Researcher: The target is a bacterial transcriptional activator domain-containing protein from Eubacteriales.

Target sequence: MIALCDQSIIFYPDEDRFYRYKLLAYLGMNTIKTALEYYHTTLDFFSSKYGTDISGSLRDVHQEILLRMPSKELDINELETTLGKDDKSGQTFYCNFDIFKNIYHLHSRSSLRMPGRHYLMLLTLHSKKEKMPDAAKVKEVMETLYYMLSTHLRKNDVFTRTSLTQYSVLLSVTEKIGVDTVAARISEAFHEMNSNSELYLEVSSKEI

Starting minibinder: PLNLNPGEQRRAERALGARLREVMRQIREAFRRGDSQARKDRLRDQLADLMEQAVRDFGVEALAGWVIQVSREMQ

A model of the two together, with the target as the first chain:
Amino acid sequence: MIALCDQSIIFYPDEDRFYRYKLLAYLGMNTIKTALEYYHTTLDFFSSKYGTDISGSLRDVHQEILLRMPSKELDINELETTLGKDDKSGQTFYCNFDIFKNIYHLHSRSSLRMPGRHYLMLLTLHSKKEKMPDAAKVKEVMETLYYMLSTHLRKNDVFTRTSLTQYSVLLSVTEKIGVDTVAARISEAFHEMNSNSELYLEVSSKEI
Amino acid sequence: PLNLNPGEQRRAERALGARLREVMRQIREAFRRGDSQARKDRLRDQLADLMEQAVRDFGVEALAGWVIQVSREMQ
């Protein structure tokens, strides 16, 4: 059985307006928990598939979902359990850009009081030729880069897809040399896996 | 804002639903035929505008009701 919004999404999978209307339909059916789950699934889909953040387009619907959510007081142990649910401990934290931005703001506000040093790192995929290869090749290389970041970053590091050809990372290190060590390791791993590729990786960093 | 009695509102809702179904039919045909990207984009925008009109004029409950009705008509 195909709903009108689902049919629209089949034909236009990159059109954020149809996901917004599907969320509104969930609100109209009073299925608020489903709406919240779909909201998060949608943001993750756009971040990983298209490298885009559509949270701005969905802001009004997200606020309405939150207003209609059932409210229950939690004790501190229930809160800890809730926050620990879905935690993939032992993995580097990948998130959509909206979450990344909030974490960045937290680090920026806290840098004077937090131990260690915090860096923003930008990875950009470039072509050695004037044109990027076709979309399928870029997708393949970006998927490889996702797994390299997951392997070479620590579980306290955070990364997001920033565009079709970029990832952004928040690093916490004890010394500036730690940033250079991470950047060199990622670049070396990329070169090793893509030695015959026309693509290369640019890594730049800035202290927060 | 529309100030409609119940009969007028029901007629307006049916009219908008019929426009939605016709645009969806045109979209299916455009993709099956391989029509130009420009036509597909125009149809996309028409569909989005109709859904926005539905929410604005009749609220989110109307959008949910149309989802149910479209599903039954496809069976």
């Amino acid at each position: 059985m195909i709903a009108l919004c689902d049919q629209s999404i089949i034909f236009y999978p990159d059109e954020d307006r149809f996901y917004r209307y599907k969320l509104l339909a969930y609100l109209g059916m009073n299925t608020i928990k489903t709406a919240l789950e779909y909201y998060h699934t949608t943001l993750d889909f756009f971040s990983s598939k298209y490298g885009t953040d559509i949270s701005g387009s969905l802001r009004d619907v997200h606020q309405e979902i939150l207003l209609r959510m059932p409210s229950k007081e939690l004790d501190i142990n229930e809160l800890e359990t809730t926050l620990g649910k879905d935690d993939k401990s032992g993995q580097t934290f990948y998130c959509n850009f909206d979450i990344f931005k909030n974490i960045y703001h937290l680090h920026s506000r806290s840098s004077l009081r937090m131990p260690g040093r915090h860096y923003l790192m930008l990875l950009t995929l470039h072509s050695k030729k004037e044109k990027m290869p076709d979309a399928a090749k870029v997708k393949e290389v970006m998927e490889t880069l996702y797994y390299m970041l997951s392997t070479h970053l620590r579980k306290n590091d955070v990364f997001t897809r920033t565009s079709l050809t970029q990832y952004s990372v928040l690093l916490s290190v004890t010394e500036k040399i730690g940033v250079d060590t991470v950047a060199a390791r990622i670049s070396e791993a990329f070169h090793e896996m893509n030695s015959n590729s026309e693509l290369y990786l640019e890594v730049s960093s800035k202290e927060i | 804002p529309l100030n409609l009695n119940p009969g007028e509102q029901r007629r307006a809702e049916r009219a908008l639903g019929a426009r939605l179904r016709e645009v969806m039919r045109q979209i299916r045909e455009a993709f099956r035929r391989g029509d130009s990207q420009a036509r597909k984009d125009r149809l996309r925008d028409q569909l989005a505008d109709l859904m926005e009109q539905a929410v604005r004029d009749f609220g989110v409950e109307a959008l949910a009701g149309w989802v149910i009705q479209v599903s039954r008509e496809m069976q």

Modeller: None of these binders has been made or tested, so all structures and binding effects are predictions.

Researcher: What happens with Glu52 to Leu, in the binder's second helix?

Modeller: Predicted binding is about the same. Glu52 forms a salt bridge with the target's Arg20, and packs against and hydrogen-bonds to its Tyr21. Leucine cannot make those polar bonds and only grazes Tyr21, so they appear dispensable. Glu52 stays.

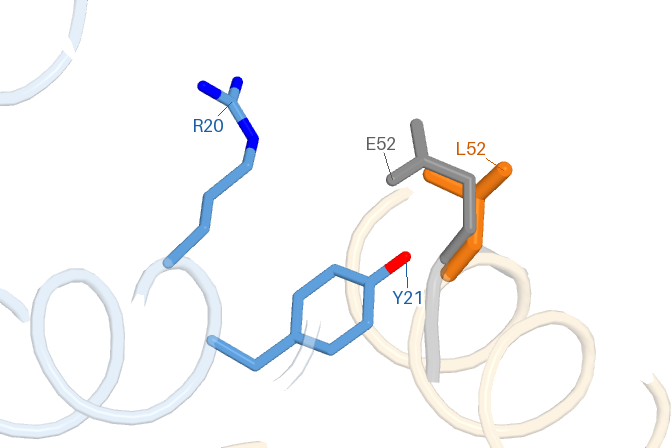
Glu52 to Leu, with the old side chain in gray, the new one in orange, and target Arg20 and Tyr21 in blue. Only one of the repeated predictions is pictured each time, with dashes for its possible hydrogen bonds; a bond that most other predictions lack is treated as absent in the text.

Researcher: And the neighboring replacement, Met51 to Arg?

Modeller: That is a far poorer predicted binder. Met51 nestles against the target's Leu4, Phe18 and Tyr21. The arginine variant has no reliable pose, so its contacts are unknown, but burying a charge among those hydrophobic side chains is probably costly. Met51 is retained.

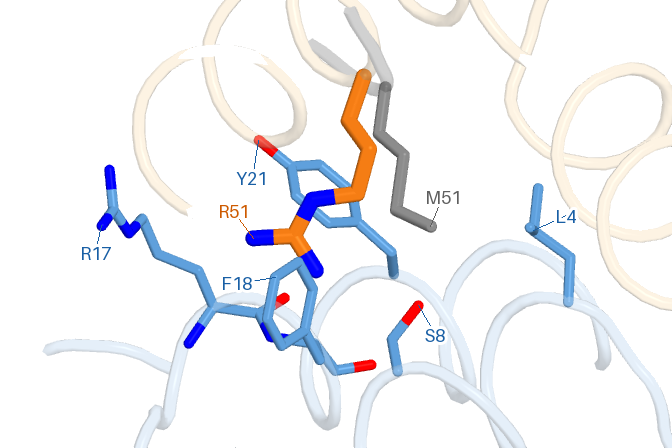
Met51 to Arg, laid onto the earlier design's pose, with target Leu4, Ser8, Arg17, Phe18 and Tyr21.

Researcher: How does Ile27 to Tyr fare in the first helix?

Modeller: Predicted binding is much weaker. Ile27 packs against target Phe11 and Tyr12. Tyrosine keeps Tyr12 and hydrogen-bonds to target Ser8, but leaves Phe11. New contacts form on the other helices, while the binder's Leu20, Met24 and Arg28 lose contacts with target Leu4, Phe11 and Gln7, respectively. The larger ring seems to unseat the first helix, and Ile27 stays.

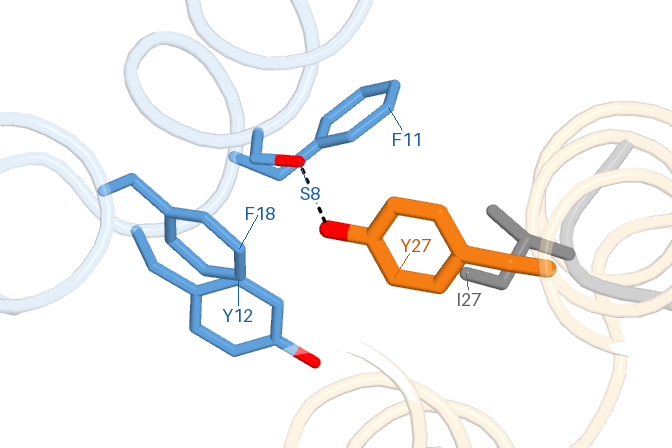
Ile27 to Tyr, with the old binder laid onto the new pose, beside target Ser8, Phe11, Tyr12 and Phe18.

Researcher: What about Arg28 to Leu, next along that helix?

Modeller: It makes little difference to predicted binding. Leucine preserves arginine's packing on target Phe11 but gives up its hydrogen bond to Gln7, while binder Val67 picks up target Ile2. Nonpolar contact may be enough here, though the working design keeps Arg28.

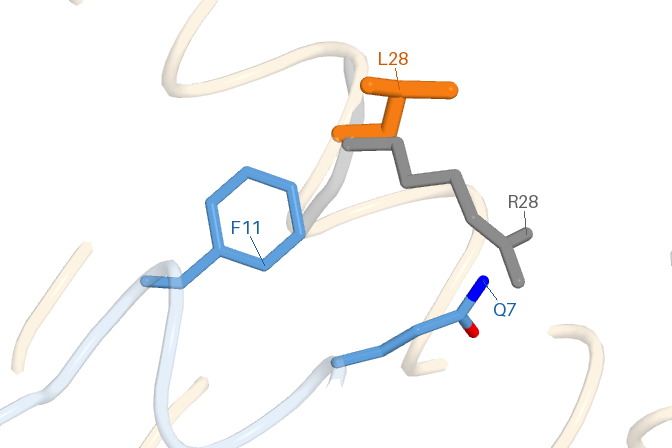
Arg28 to Leu, with target Gln7 and Phe11.

Researcher: What does Leu47 to Ile do in the second helix?

Modeller: The variant is a comparable predicted binder. Both isomers rest against target Phe18, and binder Met24 shifts from target Leu4 to Ser8. The change in branching looks tolerable in this design, but is not adopted.

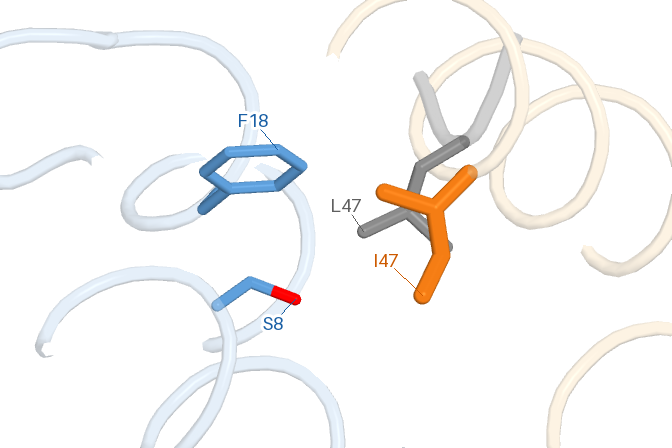
Leu47 to Ile, with target Ser8 and Phe18.

Researcher: And Leu20 to Ala, in the first helix?

Modeller: Predicted binding is stronger. Leu20 touches target Leu4, whereas alanine has no lasting contact with the target. Around it, binder Trp66 comes onto Leu4, Met24 moves from Leu4 to target Ser8, and Leu63 takes over from Val60 on target Leu24. Removing bulk may let the third helix settle more favorably. Ala20 enters the working design.

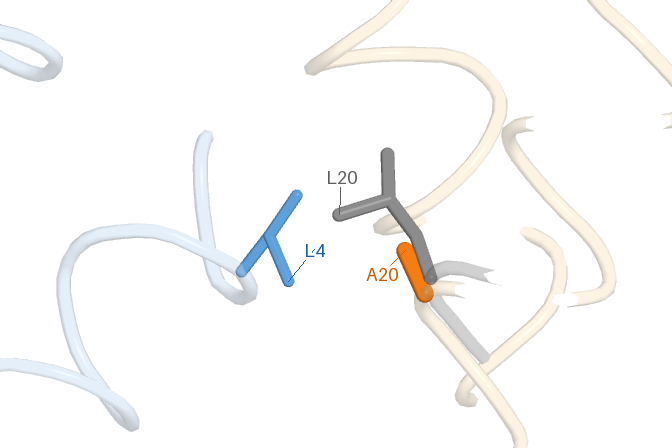
Leu20 to Ala, with target Leu4.

Researcher: How does Lys40 to Arg, early in the second helix, compare with that?

Modeller: Predicted binding is essentially unchanged. Either residue hydrogen-bonds to target Tyr12 through its own backbone, which probably explains why exchanging positive side chains matters little. Lys40 remains.

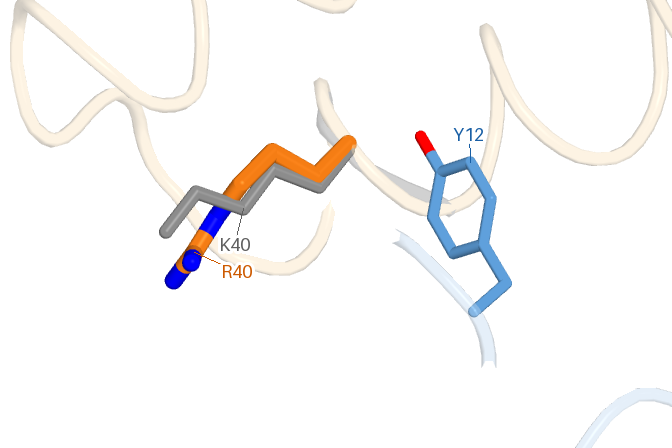
Lys40 to Arg, with target Tyr12.

Researcher: What comes of Phe31 to Leu, late in the first helix?

Modeller: It is a similar predicted binder. Phe31 spans target Phe11 and Tyr12, while the smaller leucine reaches only Phe11. Binder Met24 also leaves target Ser8, and the backbone of binder Arg44 loses a hydrogen bond to Tyr12. An aromatic ring seems optional here, but Phe31 stays.

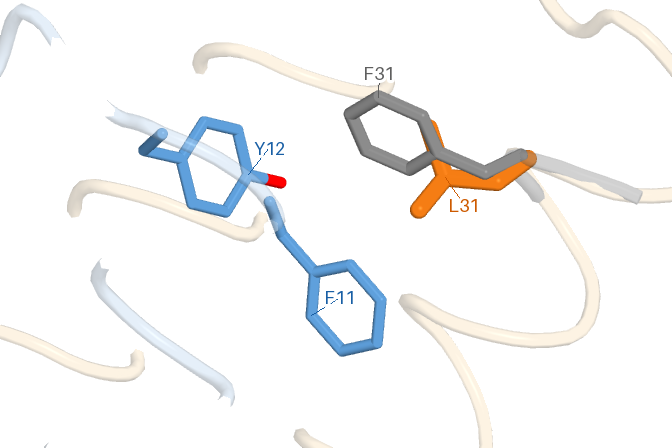
Phe31 to Leu, with target Phe11 and Tyr12.

Researcher: What about Leu47 to Ile again, now alongside Ala20?

Modeller: This time predicted binding is weaker. Isoleucine still meets target Phe18, but binder Val70 leaves target Leu4, and Ser71 loses its hydrogen bond to the backbone of target Ala3. Binder Met24 and Val60 regain their old partners, target Leu4 and Leu24. Isoleucine may partly undo the arrangement that Ala20 allows, which would explain why it was harmless earlier. Leu47 is kept.

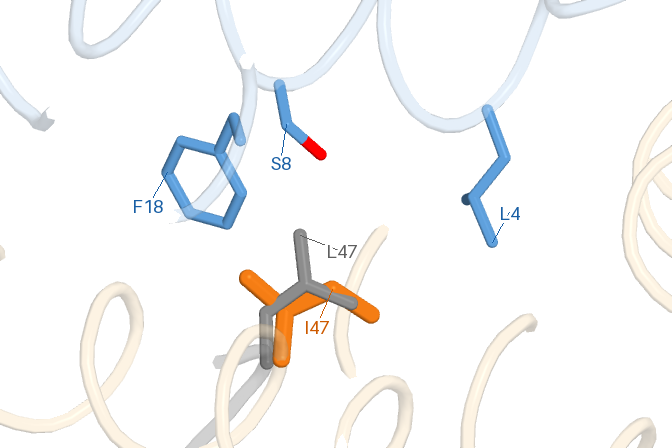
Leu47 to Ile, with target Leu4, Ser8 and Phe18.

Researcher: And Phe31 to Arg?

Modeller: Predicted binding holds about level. Arginine packs on target Phe11 and hydrogen-bonds to its backbone, but lacks phenylalanine's contact with Tyr12. Binder Met24 and Arg44 lose the same contacts as with Leu31. All the residues tried here reach Phe11, which may be what counts. Phe31 remains.

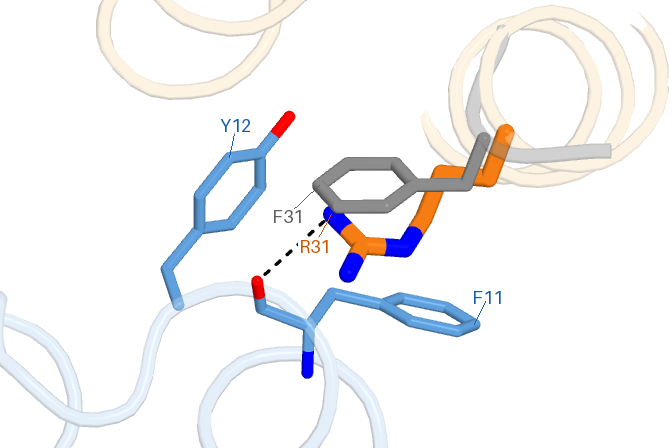
Phe31 to Arg, with target Phe11 and Tyr12.

Researcher: How does Leu63 to Tyr fare in the third helix?

Modeller: It gives a better predicted binder. Leucine packs only on target Leu24. Tyrosine covers Tyr21, Leu24 and Ala25, and hydrogen-bonds to the backbone of Tyr21. Binder Val60 and Val67 also gain contact with target Leu24 and Leu4, respectively.

In exchange, binder Glu52 loses its salt bridge to target Arg20, Val55 leaves target Tyr21, and Ala64 leaves target Met29. A broad ring with a hydroxyl to anchor it plausibly outweighs those losses. Tyr63 joins Ala20 in the working design.

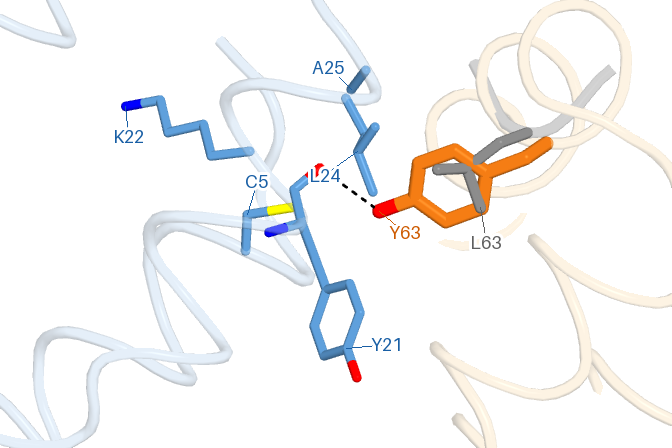
Leu63 to Tyr, with target Cys5, Tyr21, Lys22, Leu24 and Ala25.

Researcher: Back in the second helix, what does Leu47 to Lys do?

Modeller: Predicted binding is far weaker. Leucine sits against target Phe18, and no dependable pose emerges with lysine. A charged tip is probably ill suited to this nonpolar spot, where even isoleucine can be unfavorable. Leu47 stays.

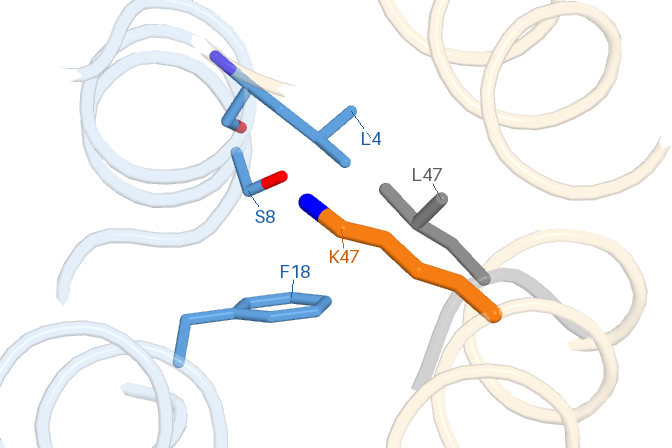
Leu47 to Lys, laid onto the earlier design's pose, with target Leu4, Ser8 and Phe18.

Researcher: And Met74 to Gln, near the end of the third helix?

Modeller: There is no appreciable change in predicted binding. Methionine packs against target Leu4 and Gln7, which the more polar glutamine merely brushes. Binder Met24 and Val67 also lose target Ser8 and Leu4, respectively. Packing at this end seems to contribute little, and the replacement is not taken up.

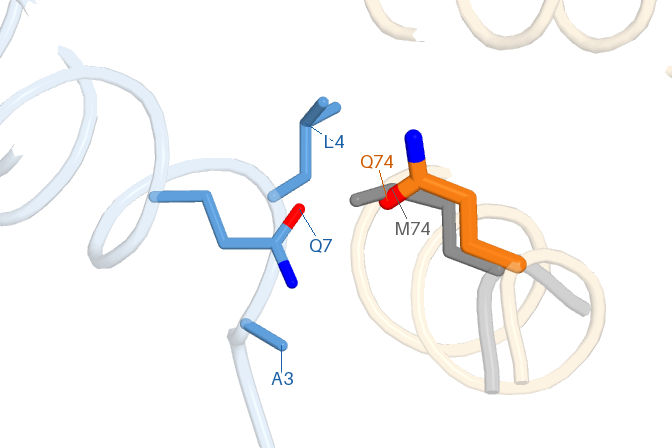
Met74 to Gln, with target Ala3, Leu4 and Gln7.

Researcher: What about Leu43 to Tyr, in the second helix?

Modeller: That is an equivalent predicted binder. Leucine and tyrosine both only skim target Tyr12, so the ring apparently finds nothing more to grip. Leu43 is retained.

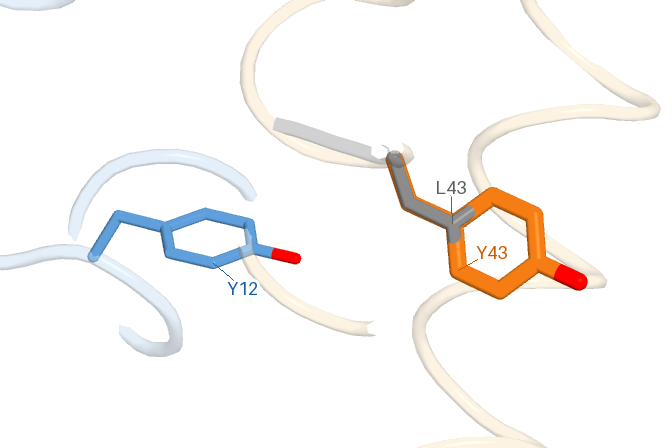
Leu43 to Tyr, with target Tyr12.

Researcher: How does Met74 to Tyr turn out?

Modeller: Predicted binding is much the same. Tyrosine keeps methionine's contact with target Leu4 and trades Gln7 for Ala3, while binder Ser71 gains target Ile2. The Met24 and Val67 contacts go as they do with glutamine, as does binder Arg28's hydrogen bond to target Gln7. The position looks permissive, and Met74 stays.

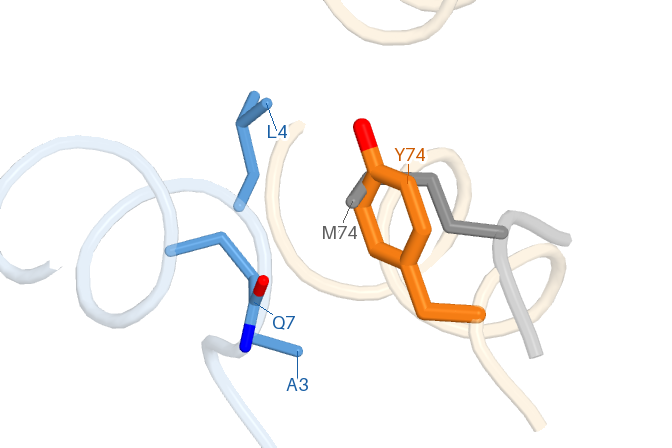
Met74 to Tyr, with target Ala3, Leu4 and Gln7.

Researcher: And Glu61 to Val, early in the third helix?

Modeller: Predicted binding hardly moves. Glutamate only grazes target Gly28 and Arg68, and valine only Gly28. The charge is probably too peripheral to matter, and Glu61 remains.

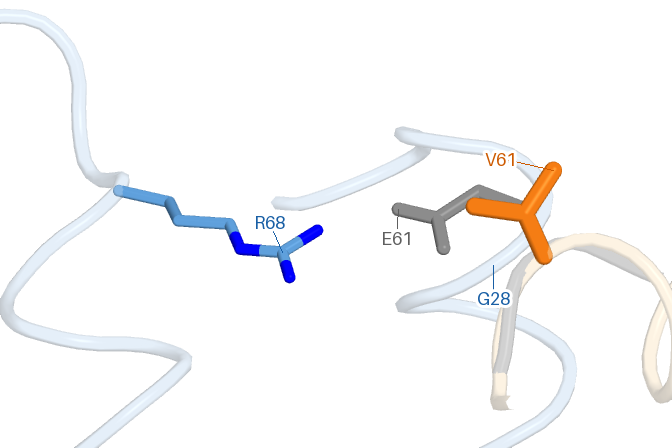
Glu61 to Val, with target Gly28 and Arg68.

Researcher: What happens with Asp45 to Glu, in the second helix?

Modeller: It is neither a better nor a poorer predicted binder. Both acids form a salt bridge with target Arg17 and lie near the like-charged Glu15, so the extra length seems to leave that balance intact. Asp45 is kept.

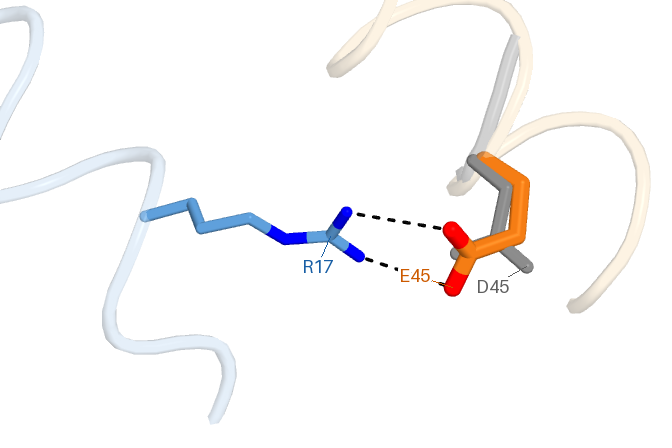
Asp45 to Glu, with target Arg17.

Researcher: Which design comes out best overall?

Modeller: The one carrying Leu20 to Ala and Leu63 to Tyr. It is a far better predicted binder than the starting design, and its interface is modelled with confidence.

Final sequence: PLNLNPGEQRRAERALGARAREVMRQIREAFRRGDSQARKDRLRDQLADLMEQAVRDFGVEAYAGWVIQVSREMQ

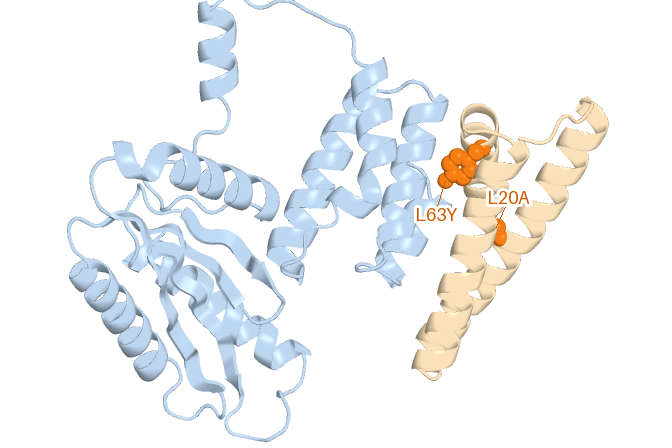
The whole final complex, with the target in pale blue, the binder in pale orange, and the side chains that differ from the start as orange spheres.

Researcher: So what does this target want from a binder?

Modeller: The predictions favor a well-fitted hydrophobic center. That means a compact nonpolar residue like Ile27 against target Phe11 and Tyr12, leucine at binder position 47 against target Phe18, and a flexible nonpolar one like Met51 among target Leu4, Phe18 and Tyr21. They also favor a small residue at binder position 20 and tyrosine at 63, lying across target Tyr21, Leu24 and Ala25. In that arrangement, binder Trp66, Val67 and Val70 gather around target Leu4, although those positions are not varied here.

Binder positions 28, 31, 40, 43, 45, 52, 61 and 74 accept the replacements tried without a predicted gain, and the side-chain polar bonds at 28 and 52 appear optional. The changes to avoid, on these predictions, are a positive charge at 47 or 51, a bulky ring like tyrosine at 27, and isoleucine at 47 once Ala20 is in place.